# Mutating a nanobody against Halarchaeum thioredoxin

The starting design was a 120-residue nanobody, modelled with its CDR3 lying along loops of a Halarchaeum thioredoxin and its framework against a neighbouring helix.

Target: MAEREPDEIESLRAKRREDLIETAEAPSTPDDPVYVNSQSELEEAVGEYDVVLVDFYADWCGPCRMLEPVLESLATKTDAAVVKVDIEQNQPLATQYGVQGIPNVVVFANGEPVERVVGVRDEDYYANLVSEAGR

Starting nanobody: DVQLVESGGGLVQPGGSLRLSCAASGDAFGIIKMGWYRQAPGKQRELVATIPRNVPNQYADSVKGRFTISRDNAKNTVYLQMNSLRPEDTAVYYCNAYRERDPYGHDFYWGQGTLVTVSS

Backbone model:
């Protein structure tokens, strides 16, 4: 079985972006983060968009602040929506998703959690996860 | 790992007082914030008080003026002095702690909880 070439992978990514553009007038993802404060709000948000990055954070958390511009950039440069959950106000949600440290980003694809990132990573790390989740 | 052990819960009459303790042990170096949450029957866990390293303590509106959080840094222990207790303060009280893991993240830990019952 032949191995897939890097150019082939890039072509598949380009085709997916082209297909999204050709569907025309599909709602774009929000440029700004969406803040949720309940299970039902979270379920609605992760179900509305194909790929969602859910950021579990706290206001006093320095690394969480380092992550903010990264996620804002991803929200504008990719099809991912960014959702934010304050863990001090939403302990049941943090517990439900097994959050034991912050920042904690859970990647959702089509309403289901598919990846978890603990701690701050660079933008390319998240961008790759968004691309993989969108396939 | 960090272990948190709460103590001091019990049965008390309205208007009474209790003092809760939460001792952190194990790999407790780097704890930067501790606090208390509570969960009443049939309700969600809610923040009661926090004692962060570099900013003022914070309290839920429902306990301001009645509860005081304090810290003994040498023992990695946090206390919650609860005065003028009311039946609505009945809950399991949980201690938590946030520990600096590295410049890119914090871990946090929970205790097992201690029951406070306020009834006449």
């Amino acid at each position: 079985m032949a191995e897939r070439e890097p150019d082939e992978i890039e072509s598949l990514r380009a085709k997916r972006r082209e297909d999204l553009i050709e569907t025309a007038e599909a709602p774009s993802t929000p440029d700004d983060p969406v803040y949720v404060n309940s299970q039902s709000e979270l379920e609605e948000a992760v179900g509305e968009y194909d790929v969602v990055l859910v950021d579990f954070y706290a206001d006093w958390c320095g690394p969480c602040r380092m992550l903010e511009p990264v996620l804002e950039s991803l929200a504008t440069k990719t099809d991912a929506a960014v959702v934010k959950v304050d863990i001090e106000q939403n302990q049941p949600l943090a517990t439900q998703y097994g959050v034991q440290g912050i920042p904690n980003v859970v990647v959702f694809a089509n309403g289901e959690p598919v990846e978890r990132v603990v701690g701050v990573r660079d933008e390319d790390y998240y961008a790759n996860l968004v691309s993989e989740a969108g396939r | 790992d960090v272990q948190l052990v709460e103590s001091g819960g019990g049965l008390v009459q309205p208007g009474g007082s209790l003092r809760l303790s939460c001792a952190a042990s194990g790999d407790a170096f780097g704890i930067i914030k501790m606090g208390w949450y509570r969960q009443a029957p049939g309700k969600q866990r809610e923040l009661v008080a926090t004692i962060p390293r570099n900013v003022p303590n914070q309290y839920a509106d429902s306990v301001k003026g009645r509860f005081t959080i304090s810290r003994d840094n040498a023992k990695n222990t946090v206390y919650l002095q609860m005065n003028s207790l009311r039946p609505e303060d009945t809950a399991v009280y949980y201690c938590n702690a946030y520990r600096e893991r590295d410049p890119y993240g914090h871990d946090f830990y929970w205790g097992q909880g201690t029951l406070v019952t306020v009834s006449s």

Numbering is sequential along each chain. In CDR3, Tyr104, His106 and Phe108 made backbone hydrogen bonds with the target's Val120, Ile102 and Gln100, respectively. The binder's Lys33, Tyr98 and His106 surrounded target Trp60, while Lys33 and Tyr37 engaged target Glu88. All structures and binding outcomes here were computed, not measured.

Each variant was compared with the parent sequence, the best design up to that point.

## Y104I

Y104I in CDR3 sent computed binding sharply down. Tyr104 had rested against target Met66 and Val120, whereas the variant had no reliable pose. A short, β-branched side chain may have fitted that surface poorly.

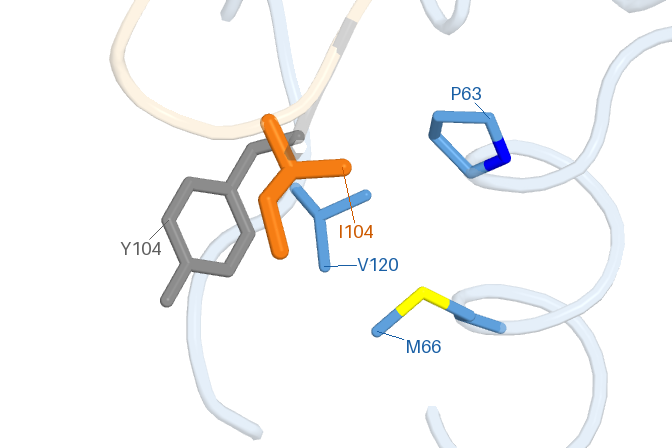
Y104I beside target Pro63, Met66 and Val120, with the old side chain gray, the new one orange and target residues blue. Only one of the repeated predictions is pictured each time, with dashes for its possible hydrogen bonds; the text counts only contacts that most of the models share.

## Y104D and H106L

Together, the CDR3 mutations Y104D and H106L left predicted binding about level, and the parent sequence stayed. Asp104 lost the packing on target Met66 and Val120, while Leu106 traded target Pro63 for Ile102. Their backbone hydrogen bonds survived. A gain at one position may have offset a loss at the other.

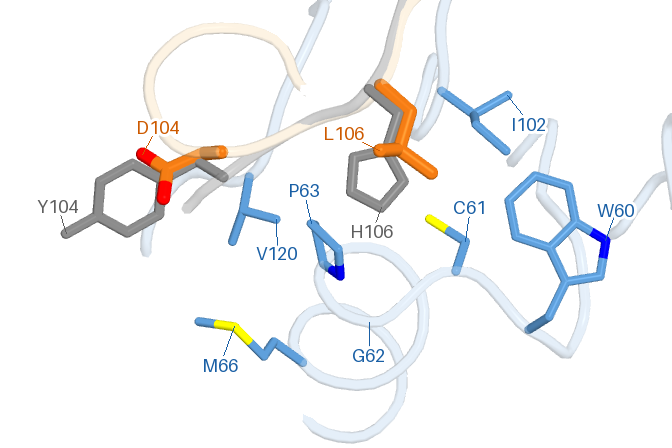
Y104D and H106L with target Trp60, Cys61, Pro63, Met66, Ile102 and Val120.

## V55R

V55R in CDR2 was predicted to improve binding and entered the parent sequence. Val55 had made no lasting contact, and Arg55 lay near target Arg65, a pairing that would normally repel. Elsewhere, binder Ile32 gained contact with target Trp60 and binder Arg45 left target Gln91. These contacts did not clearly explain the gain.

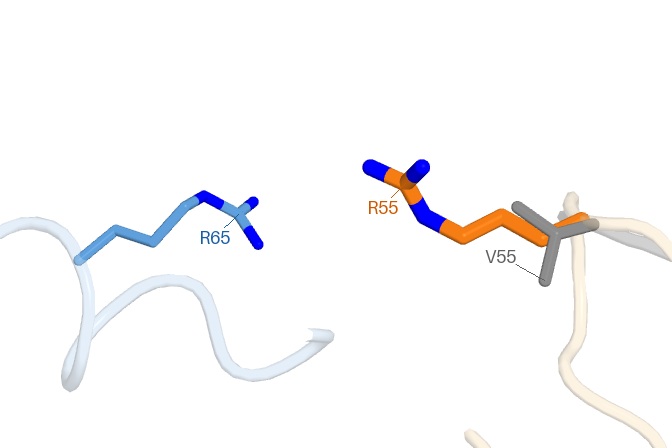
V55R near target Arg65.

## Y104L

The Y104L variant underperformed in silico. Leucine preserved this CDR3 position's hydrogen bond and packing with target Val120 but lost Met66, perhaps because it lacked tyrosine's reach.

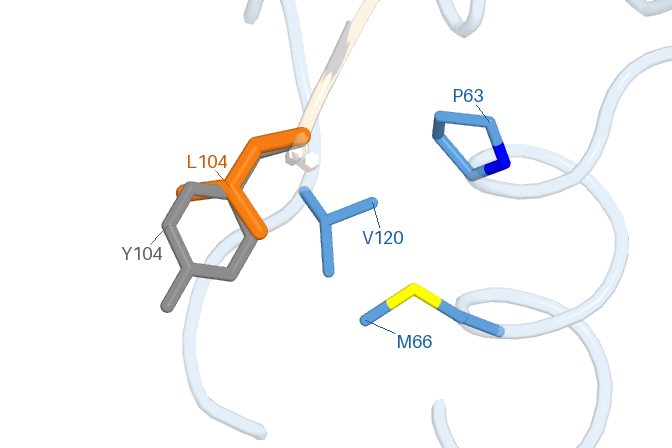
Y104L with target Pro63, Met66 and Val120.

## F108G

With F108G in CDR3, predicted binding was far weaker. Phe108 had covered target Ile87, Val99, Gln100 and Gly101, and without its ring no dependable pose emerged. In this parent sequence, removal probably left a hydrophobic patch uncovered.

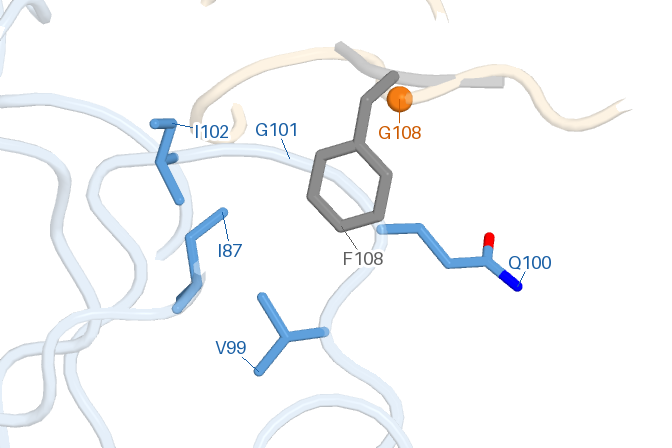
F108G, laid onto the earlier design's pose, with target Ile87 and Val99 to Ile102.

## Y98E and Y104T

The CDR3 pair Y98E and Y104T scored far below the parent sequence in silico, and its placement was uncertain. Tyr98 had leaned on target Trp60 and Ile87, unlikely partners for a carboxylate, and threonine offered less surface than Tyr104. Either mutation could have been responsible.

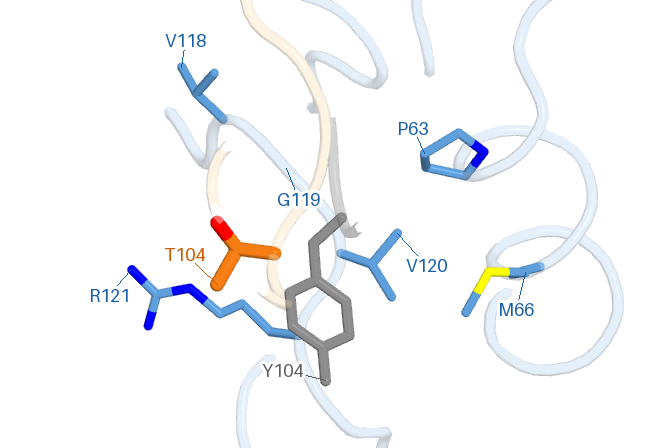
Y104T with target Pro63, Met66 and Val118 to Arg121.

## R101F and Y104R

Combining R101F and Y104R in CDR3 was predicted to impair binding severely. Arg101 had only grazed target Val118 and Gly119, while Tyr104 had sat on nonpolar Met66 and Val120. A positive charge may not have suited the latter patch, but no trustworthy pose emerged, and the two effects could not be separated.

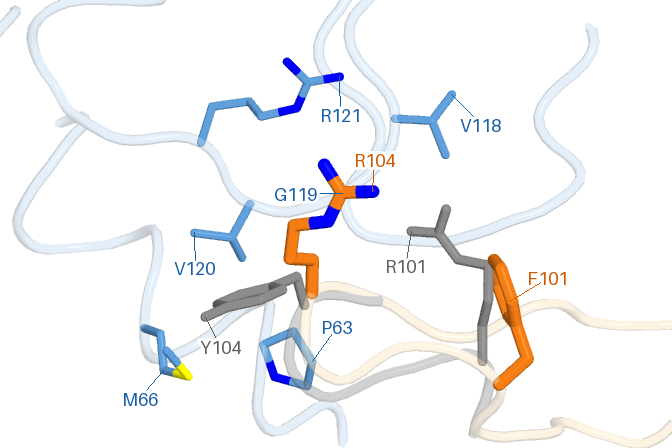
R101F and Y104R with target Pro63, Met66 and Val118 to Arg121.

## Y98W and H106L

Computed binding went up with Y98W and H106L in CDR3, and both were carried forward. Trp98 kept target Trp60 and exchanged Ile87 for Ile102. Leu106 lost target Pro63 but retained Trp60, Cys61 and the backbone bond to Ile102.

Binder Tyr37, Arg45 and Arg101 gained hydrogen bonds, while Ile32 left target Trp60 and Lys33 lost its salt bridge to target Glu88. More hydrophobic side chains plausibly suited this nonpolar site, though neither mutation was tested alone.

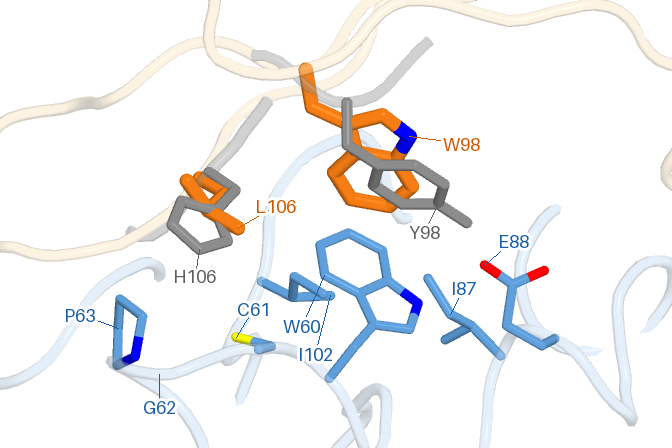
Y98W and H106L with target Trp60, Cys61, Pro63, Ile87 and Ile102.

## F108G with Trp98 and Leu106

On this parent sequence, F108G made predicted binding far stronger and was kept. Gly108 gave up all the ring's packing but held the backbone bond to target Gln100. Binder Ile32 returned to target Trp60 and the Lys33 salt bridge re-formed, although the hydrogen bonds from Arg45 and Arg101 disappeared.

The same mutation had thus reversed its effect. One inference is that the bulkier Trp98 competed with Phe108 for space and could cover the patch once that ring was gone.

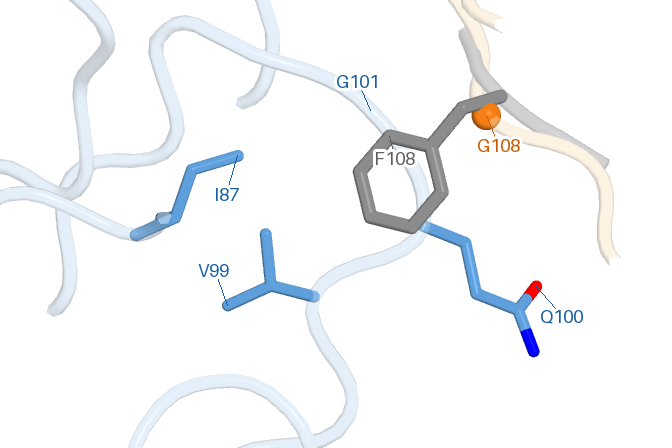
F108G with target Ile87, Val99, Gln100 and Gly101.

## G108N

G108N in CDR3 drove computed binding steeply down. Asn108 kept the backbone bond to target Gln100 and added packing there, but binder Tyr37 lost its hydrogen bond to target Glu88, and binder Pro52 left target Trp60. Beside Trp98, even a modest side chain may have displaced the interface.

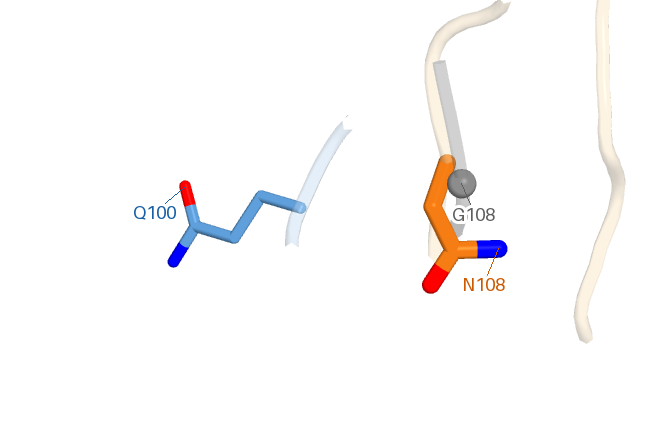
G108N against target Gln100.

## L106Q

Predicted binding was much weaker with L106Q in CDR3. Leu106 had nestled among target Trp60, Cys61 and Ile102, whereas the variant could not be placed reliably. Burying a flexible, polar amide there was probably costly.

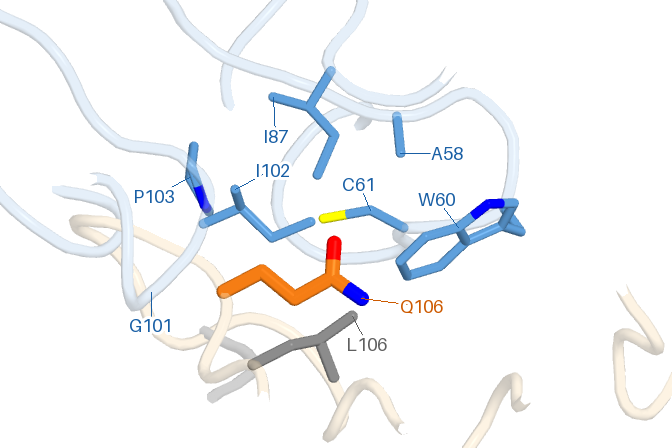
L106Q, laid onto the earlier design's pose, with target Trp60, Cys61, Ile87 and Ile102.

## L106I

L106I, at the same position, also underperformed badly in silico. Isoleucine kept target Trp60, Cys61 and the backbone bond, but packed on Pro63 instead of Ile102, and binder Pro52 lost target Trp60. Since the two isomers are similarly hydrophobic, branching next to the backbone was a likely problem.

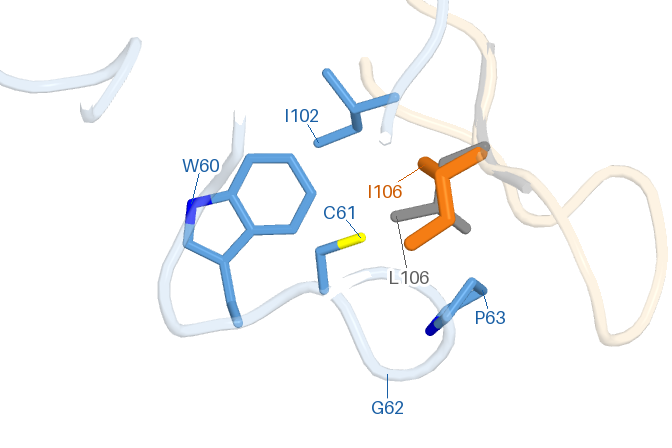
L106I with target Trp60, Cys61, Pro63 and Ile102.

## I32P

The CDR1 mutation I32P was predicted to impair binding greatly. Ile32 had touched target Trp60, and the variant yielded no credible pose. Proline restricts the backbone and lacks an amide hydrogen, so it may have distorted the loop.

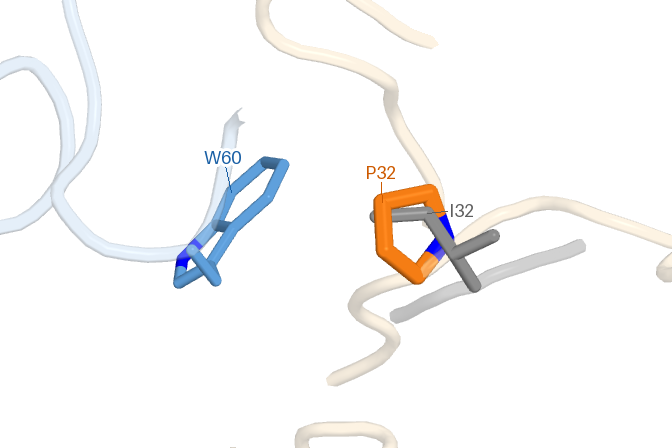
I32P, laid onto the earlier design's pose, beside target Trp60.

## G105L

G105L in CDR3 outperformed the parent sequence in silico and was adopted. Gly105 had merely brushed the target, whereas Leu105 packed against its Gly101, Ile102, Val118 and Gly119. Filling this nonpolar space apparently outweighed binder Leu106 losing its packing on target Ile102.

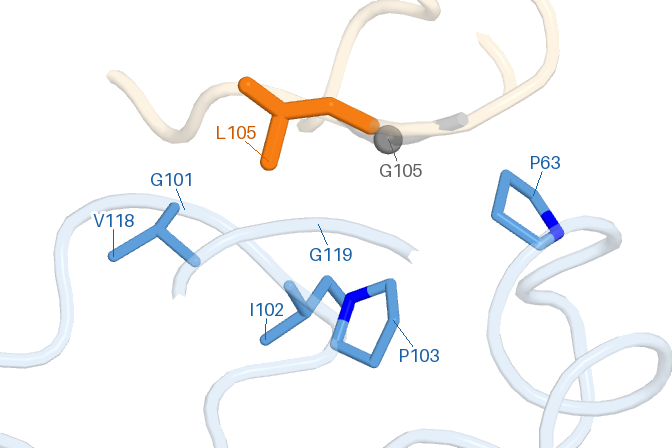
G105L among target Gly101, Ile102, Val118 and Gly119.

## E100A

Computed binding went down with E100A in CDR3. Neither glutamate nor alanine touched the target consistently, and binder Leu106 even regained target Ile102. The contacts left the decline unexplained.

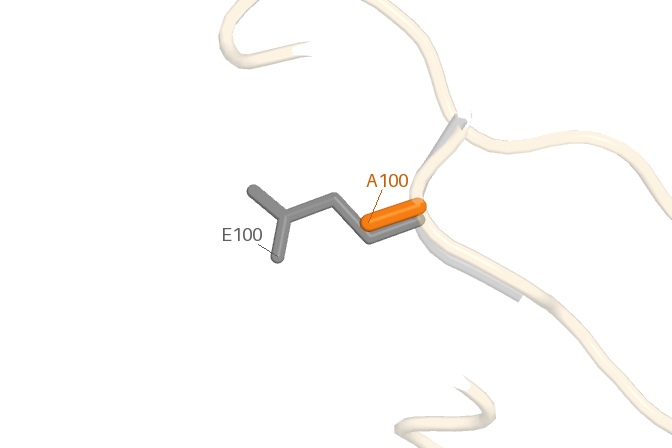
E100A, with no target residue close enough to be drawn.

## T50D and Y104F

T50D in CDR2 and Y104F in CDR3 together scored below the parent sequence in silico. Phe104 reproduced tyrosine's contacts, but Asp50 lost threonine's hydrogen bond and packing with target Glu88. Also lost were the Lys33 salt bridge, Pro52's contact with target Trp60 and Arg55's hydrogen bond to the target Asp59 backbone. Repulsion between Asp50 and Glu88 was a plausible cause, though it was not isolated.

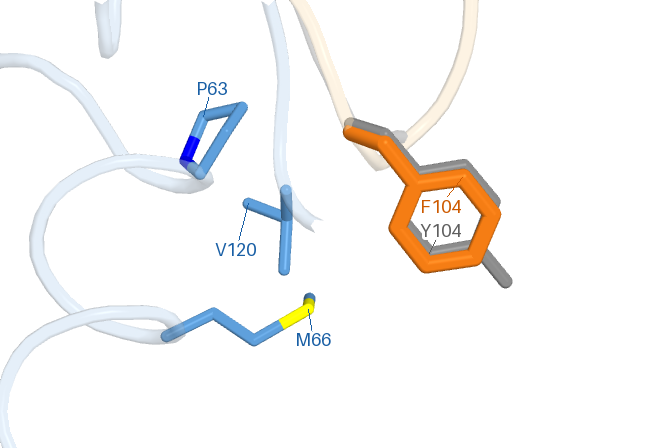
Y104F with target Pro63, Met66 and Val120.

## I32V

I32V in CDR1 left computed binding essentially unchanged and was not adopted. Valine still touched target Trp60, and binder Leu106 regained target Ile102. Isoleucine's extra carbon seemed to matter little.

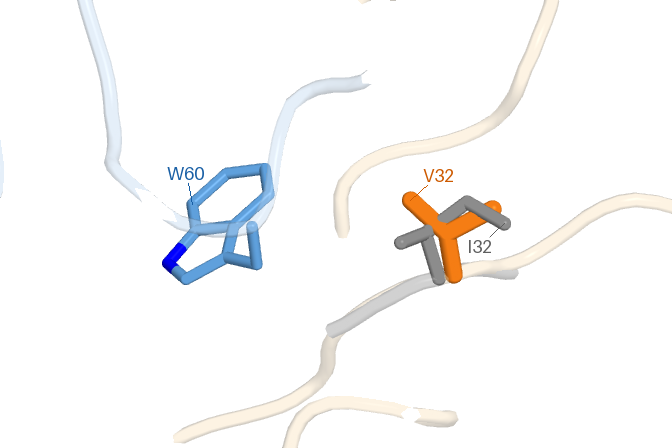
I32V against target Trp60.

## The final design

The best design overall carried V55R, Y98W, G105L, H106L and F108G. Its predicted binding was far stronger than that of the starting design, and its interface was modelled with confidence.

Final nanobody: DVQLVESGGGLVQPGGSLRLSCAASGDAFGIIKMGWYRQAPGKQRELVATIPRNRPNQYADSVKGRFTISRDNAKNTVYLQMNSLRPEDTAVYYCNAWRERDPYLLDGYWGQGTLVTVSS

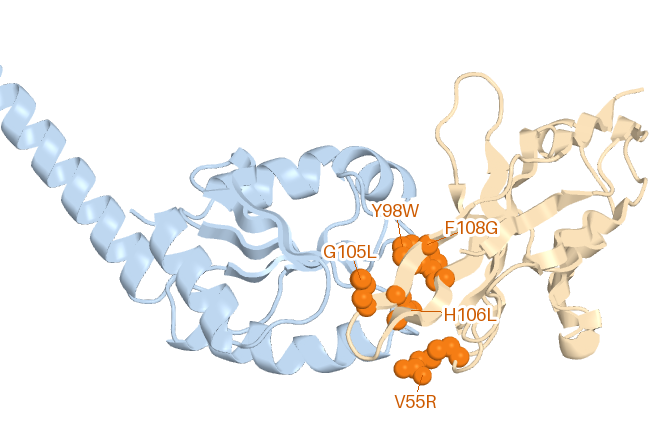
The final complex, with the target pale blue, the binder pale orange and side chains that differ from the start as orange spheres.

## What this target wants from a binder

The predictions favored hydrophobic cover around target Trp60 and Ile102, supplied by binder Trp98 and Leu106, with isoleucine or valine at 32 and Leu105 reaching toward target Val118. CDR3 backbone hydrogen bonds to target Gln100, Ile102 and Val120 persisted from start to finish.

Tyrosine at binder position 104 suited target Met66 and Val120, although phenylalanine made the same contacts and aspartate was tolerated alongside H106L. Position 108 depended on context: the predictions preferred phenylalanine with Tyr98 and His106, but glycine with Trp98 and Leu106, where the indole ultimately covered target Ile87, Gln100 and Gly101.

On the polar side, they favored Lys33 and Thr50 facing target Glu88, along with Arg55 and Glu100 in the binder for less clear reasons. They disfavored proline at 32, isoleucine or leucine at 104, glutamine or isoleucine at 106, and asparagine at 108. Acidic residues at 50 and 98 were also suspect, though each was tested only in a pair.